Scientist: The target is a TsaA-like domain-containing protein from Desulfurococcales: MNFVCNAIGYVRRREELRAVKGKEEVFREGDELRSKEATIELLKEYCDGLDGIERGSLIWVIWYAHLSKDKPIKVHPFHDERFPEVGVFATRSPARPNPIGLSLCYVIDKVDCCLKVLGLDAVDSTPVLDIKLYSGGLDDPRELLKLVRRK

The starting minibinder is: REELPVFSPELTPEEAEERLERVAEMDYEEYSEKELYRFLGNLYLYSLDAAGDPEIARRAYEAFKAVYRFALEREKR

Structure prediction before any mutation:
Amino acid sequence: MNFVCNAIGYVRRREELRAVKGKEEVFREGDELRSKEATIELLKEYCDGLDGIERGSLIWVIWYAHLSKDKPIKVHPFHDERFPEVGVFATRSPARPNPIGLSLCYVIDKVDCCLKVLGLDAVDSTPVLDIKLYSGGLDDPRELLKLVRRK
Amino acid sequence: REELPVFSPELTPEEAEERLERVAEMDYEEYSEKELYRFLGNLYLYSLDAAGDPEIARRAYEAFKAVYRFALEREKR
């Protein structure tokens, strides 16, 4: 079964960060991207979807790693062949069957159809597929773990 | 030389903390590339999967980054 998703917006960054990934660059850039400001610029038709999201909100940003071409089921972490291969679903690698990224972000400002955020580890021009408000009632794992009684 | 610690979901927070303290104090020069990367892979996956304990996960990730940085630096020598 195939289906189509449309970008609702795009990641904008002032610094030239590359999508080309060597092992050391992948390792280093992840932390740098998350600590640096990024802007999510929504298409005008989706702008009203930001109503209820404000400075101080925690949001999940769902994005598409459009530059990732391989769709592996197993990966070496950080593209470093010295790691044992692992199943891709045990990782956060964007190199996967559907290269969907997921970032927990903090909203530092909202201006027009744009959110300024921290925590986003997507490069400039990355298509954004969706935004969801972080919910302590749904996203905090402690309620779920009560069902399993994890030690 | 000491055995490289193994991390698993069954560890209690106290066991995990004890192992992370050991990780911070070990001398990684003694280990082969193969040994080190098996350890690094285990620690990394644990840092992603230390379910229900965000502080342990954060500490595991910081430990992973420190040791991986060492491994990358050693490769350059």

All structures and effects here come from a prediction model, not from measurement, and may not reflect real binding.

Scientist: Does the binder mutation G41->T impair binding?

Colleague: No, predicted binding improves, and this becomes the template, the design that further mutations build on. In the binder's second helix, G41 only grazes target F83, while threonine also brushes P84 and V86. It may fill a small gap, although binder E33 loses its salt bridge to target R82.

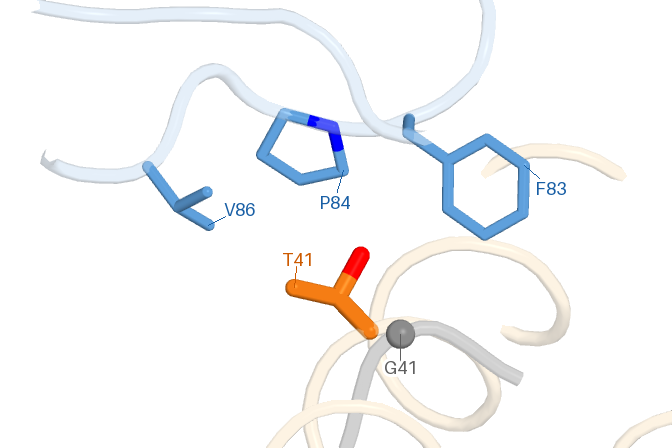
G41->T near target F83, P84 and V86, with the old side chain gray, the new one orange and target residues blue. The close-ups each come from a single predicted structure, whose polar contacts are dashed; the text counts only contacts that most of the models share.

Scientist: What does L36->I do to complex formation?

Colleague: It is predicted to leave it essentially unaffected, so the template stays. Neither side chain at this second-helix position touches the target steadily.

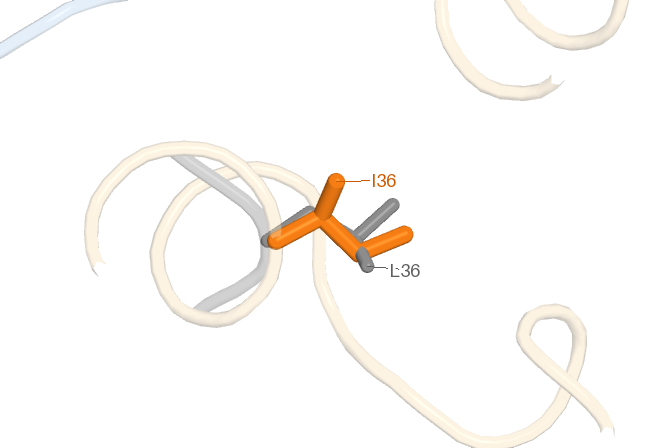
L36->I, with no target residue close enough to draw.

Scientist: How should E10->R rank against the template?

Colleague: About level in predicted binding, so it is set aside. The charge reverses, but in a binder loop that makes no lasting target contact either way.

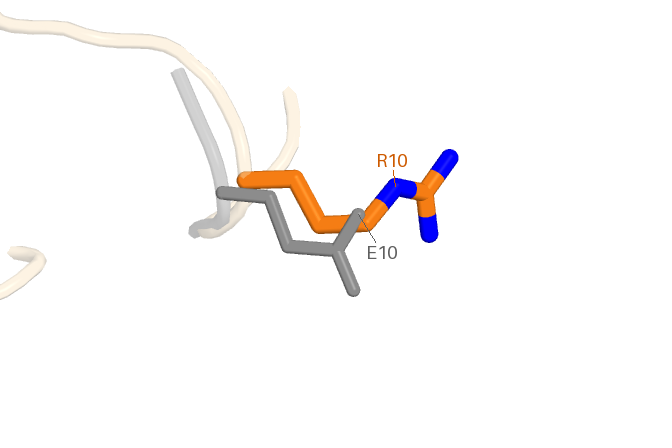
E10->R, with no target residue near enough to show.

Scientist: Could L45->V give the binder a tighter hold?

Colleague: No, the modelled hold stays similar, and leucine remains. From the second helix, L45 lies against target V86 and A90. The shorter valine reaches only V86, suggesting that the A90 contact is dispensable.

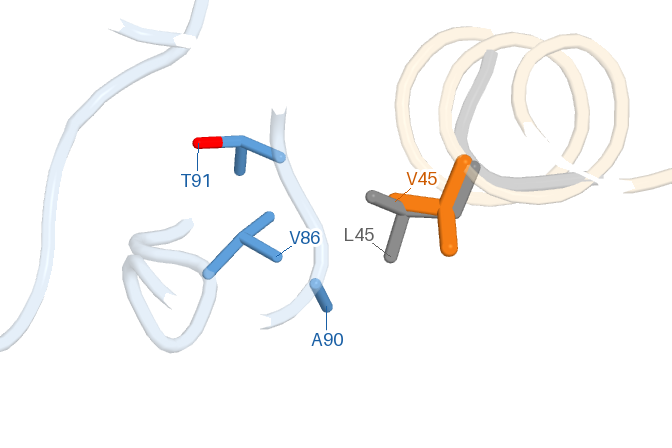
L45->V beside target V86, A90 and T91.

Scientist: Weaker or stronger with E75->F?

Colleague: Neither, by prediction, so E75 stays. This third-helix glutamate forms a salt bridge with target R82. Phenylalanine replaces that with a backbone hydrogen bond, and binder R77 ends up near the like-charged R82. The salt bridge does not appear essential.

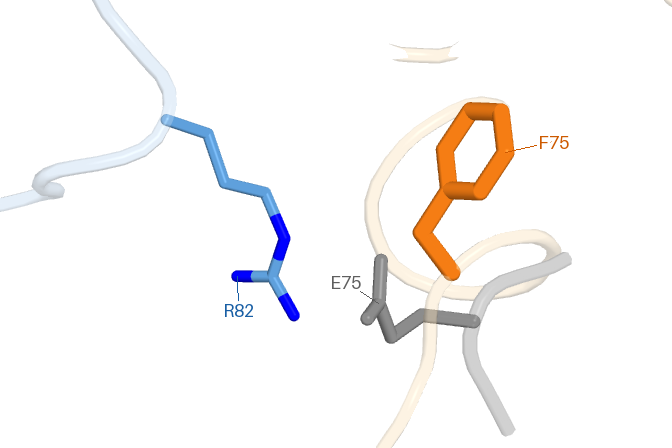
E75->F beside target R82.

Scientist: Does L72->V impair binding?

Colleague: No, predicted binding is left intact, with no gain to carry forward. In this template, both leucine and valine at this third-helix position only skim target R82, so there seems little to lose.

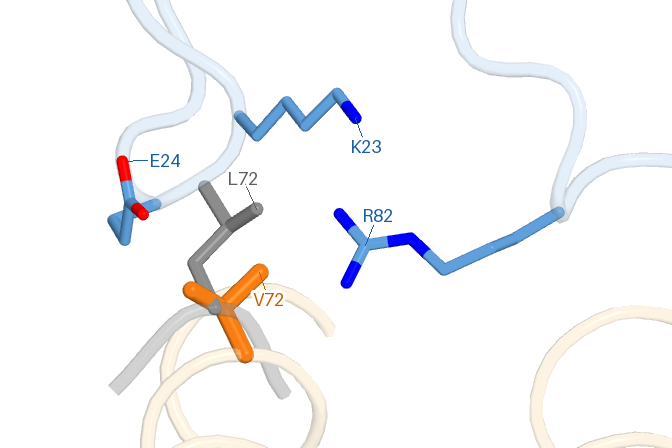
L72->V near target K23, E24 and R82.

Scientist: What is the outlook for complex formation with Y61->K?

Colleague: It is predicted to be favoured, making this the new template. The third-helix tyrosine lightly touches target F27 and D31, whereas lysine has no steady contact. Nearby, binder F64 and Y68 gain target V26 and binder R69 gains F27, though the F64–F27 and Y68–F78 contacts go, as does binder Y37's hydrogen bond to R82. Removing the ring may let the helix settle better.

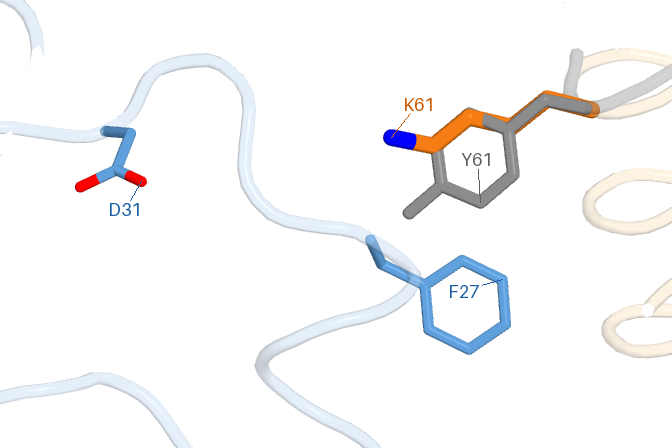
Y61->K near target F27 and D31.

Scientist: Where should T41->I rank against the template?

Colleague: Below it in predicted binding, so threonine stays. T41 now rests on target P84, and isoleucine adds P77, F83 and V86. Binder Y37 regains its hydrogen bond, but binder Y44 loses target P77. The larger side chain may crowd its neighbour despite making more contacts itself.

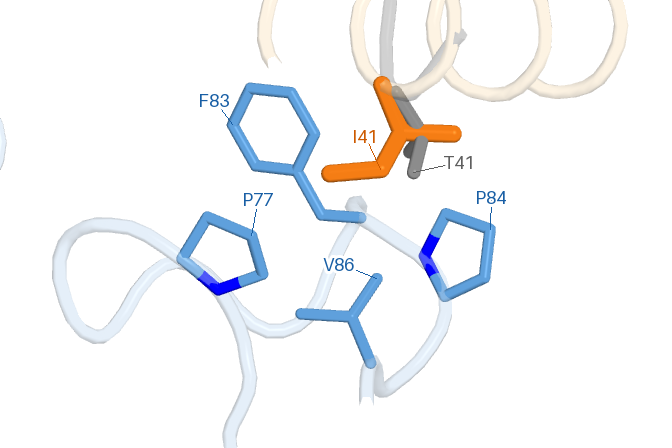
T41->I among target P77, F83, P84 and V86.

Scientist: Could E10->R and D49->N together tighten the hold?

Colleague: Yes, a tighter hold is predicted, and both join the template. Neither the loop position 10 nor the second-helix position 49 touches the target steadily, before or after, so contacts don't explain it. Both mutations remove negative charge. E10->R alone was neutral on an earlier template, but D49->N is never tested alone, so the credit stays with the pair.

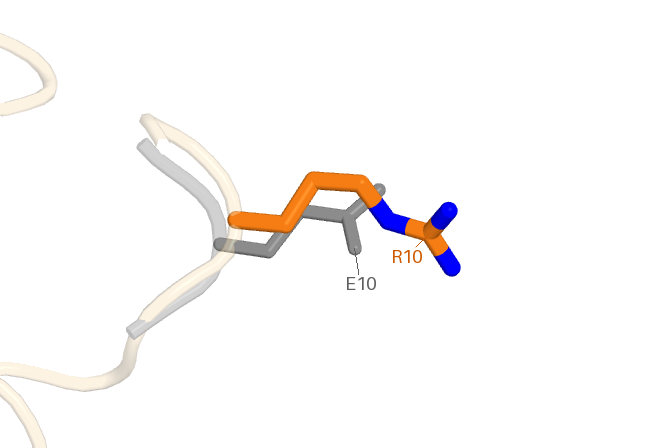
E10->R, with no target residue within drawing range.

Scientist: Is the binder weaker or stronger with F64->Q?

Colleague: Much weaker in the prediction, so it is dropped. From the third helix, F64 nestles against target V26, F78 and F83, while glutamine keeps only F78. Binder R69 and L72 also lose their contacts, and a new salt bridge from binder K61 to target D31 fails to compensate. A polar amide probably suits this oily patch poorly.

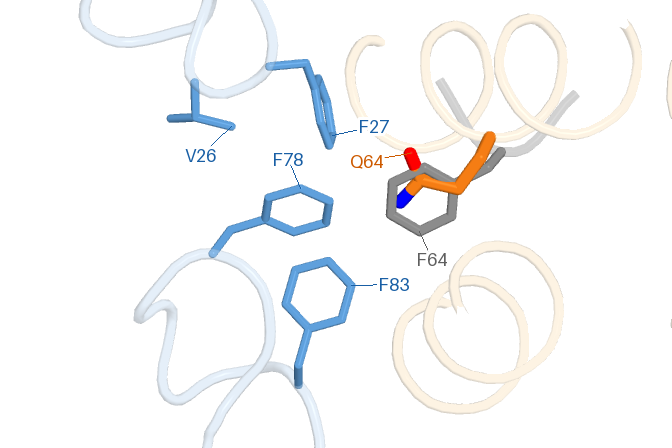
F64->Q among target V26, F27, F78 and F83.

Scientist: Does T41->V impair binding?

Colleague: No, binding is expected to hold steady, and the template is unchanged. Valine is close to threonine in shape and rests on target P84 likewise. Since glycine and isoleucine both rank below threonine, size seems to matter more than the hydroxyl.

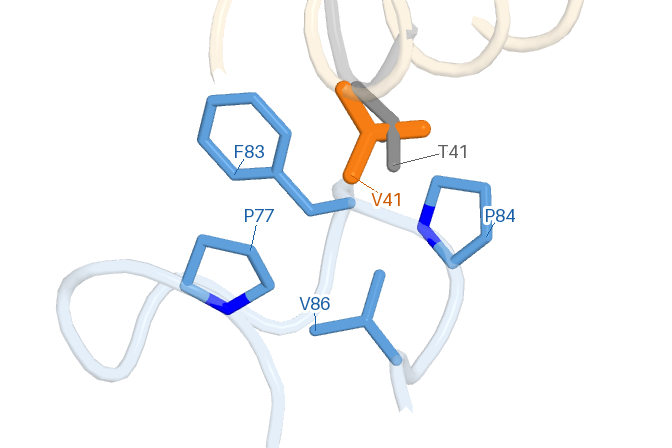
T41->V among target P77, F83, P84 and V86.

Scientist: How would L40->M with Y68->N affect complex formation?

Colleague: It is predicted to be disfavoured, so neither is kept. In the second helix, methionine preserves L40's contact with target F83. In the third, Y68 lies against target V26, F27 and F83 and hydrogen-bonds to D80, whereas asparagine merely grazes F83. Binder Y44 and L45 also lose contacts. The missing ring is the likelier cause, though the mutations aren't separated.

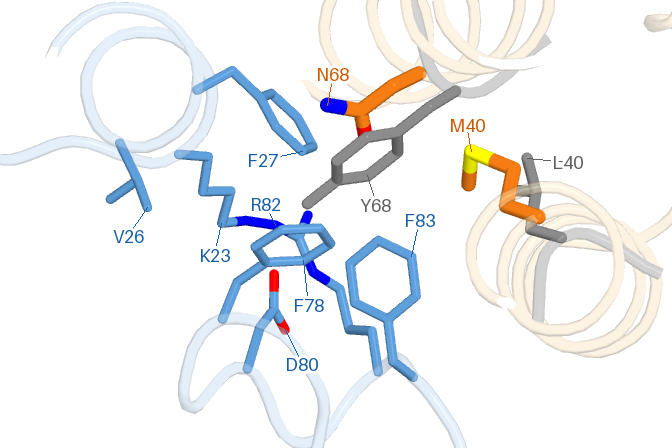
Y68->N and L40->M near target V26, F27, D80 and F83.

Scientist: How does L72->A rank against the template?

Colleague: Lower in predicted binding, so L72 stays. In this template it leans on target K23 and F27, and alanine reaches neither. Binder F64 also loses target V26, while binder K65 replaces R69 against F27. Valine was tolerated earlier, so some nonpolar bulk may suffice, although the contacts were different then.

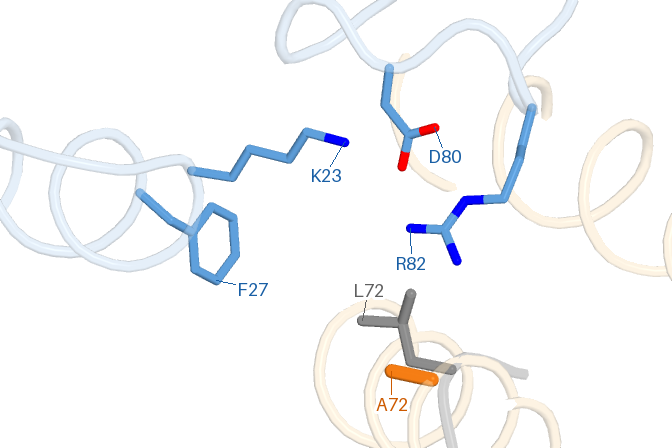
L72->A near target K23, F27, D80 and R82.

Scientist: Could F64->Y strengthen the hold?

Colleague: No, the model gives a looser hold, and F64 is retained. Tyrosine keeps target V26 and F78 but loses F83, while binder Y68 picks up F78. The added hydroxyl may be awkward to bury among these nonpolar side chains.

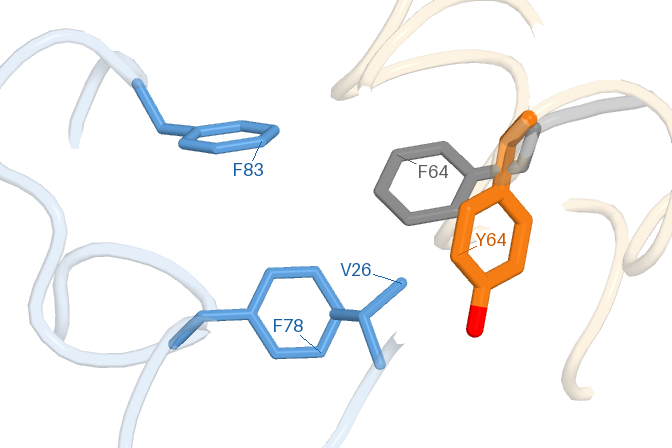
F64->Y among target V26, F78 and F83.

Scientist: Weaker or stronger with both L40->E and L45->V?

Colleague: Far weaker by prediction, and the pair is discarded. In the template, L40 touches target F83 and L45 touches V86 and A90, but the variant cannot be placed reliably on the target, so its contacts are unknown. L45->V alone was neutral earlier, which casts suspicion on putting a charged glutamate against the F83 ring.

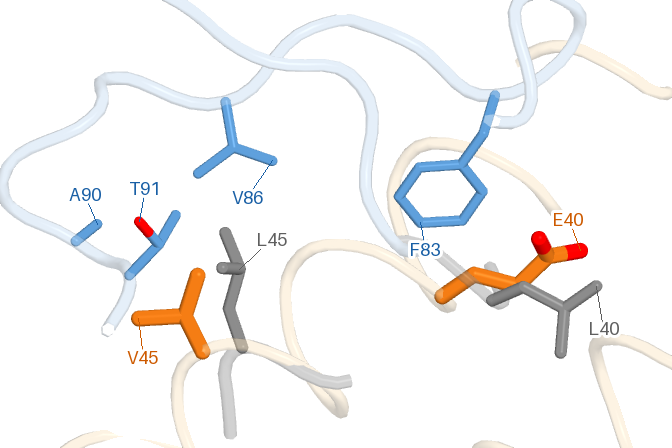
L45->V and L40->E, shown with target F83, V86, A90 and T91.

Scientist: Does Y37->L impair binding?

Colleague: Yes, predicted binding is severely impaired, so Y37 stays. Leucine at this second-helix position still touches target R82 and F83, as tyrosine does. However, binder Y44 loses target P77 and binder F64 loses F83, even as binder E33 regains its R82 salt bridge. The broad ring may help seat both helices.

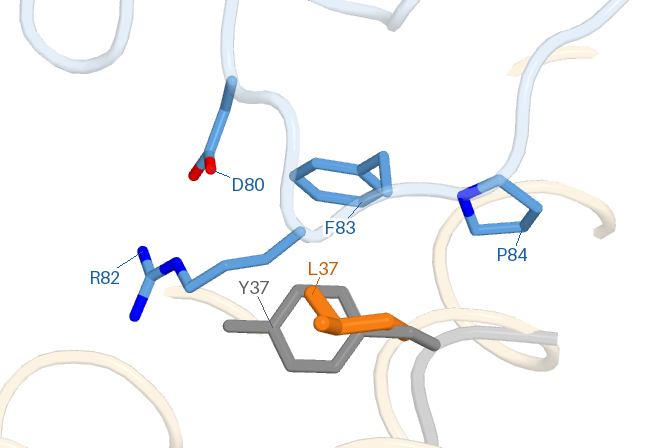
Y37->L near target D80, R82, F83 and P84.

Scientist: What do you predict for complex formation with F64->L?

Colleague: Essentially no predicted change, so the template stands. Leucine keeps only target F78, giving up V26 and F83, while binder K65 gains F27 and binder Y68 gains F78. Glutamine also kept only F78 yet fared far worse, suggesting that this position needs nonpolar character more than a ring.

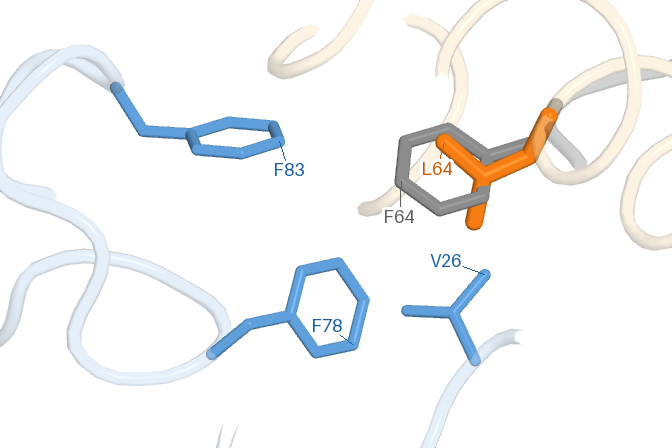
F64->L among target V26, F78 and F83.

Scientist: Which design is best overall?

Colleague: The one carrying G41->T, Y61->K, E10->R and D49->N. It has a confidently modelled interface and ranks far above the start in predicted binding. Its sequence is: REELPVFSPRLTPEEAEERLERVAEMDYEEYSEKELYRFLTNLYLYSLNAAGDPEIARRAKEAFKAVYRFALEREKR

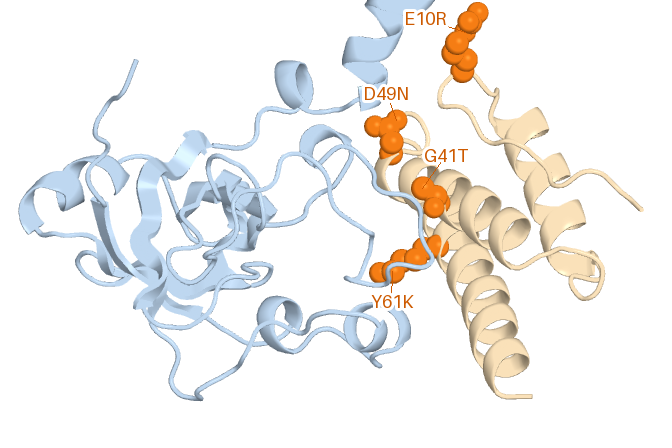
The whole final complex, with the target pale blue, the binder pale orange and side chains that differ from the start as orange spheres.

Scientist: So what does this target want from a binder?

Colleague: The predictions favour two helices covering a largely nonpolar surface: the target's loop residues P77, F78, F83, P84 and V86, plus helical V26 and F27.

On the binder's second helix, they favour tyrosine at 37 against target R82 and F83, a nonpolar residue at 40, and a small branched threonine or valine at 41. Position 45 takes leucine or valine. Y44 is never mutated, but it loses target P77 in several poorer variants.

On the third helix, they favour phenylalanine or leucine at 64, probably tyrosine at 68 with its hydrogen bond to target D80, and more bulk than alanine at 72. Lysine is preferred to tyrosine at 61, while E75's salt bridge appears optional. Away from the contacts, R10 and N49 help as a pair.

They argue against polar groups at 64, leucine at 37, isoleucine at 41 and, less certainly, negative charge at 40.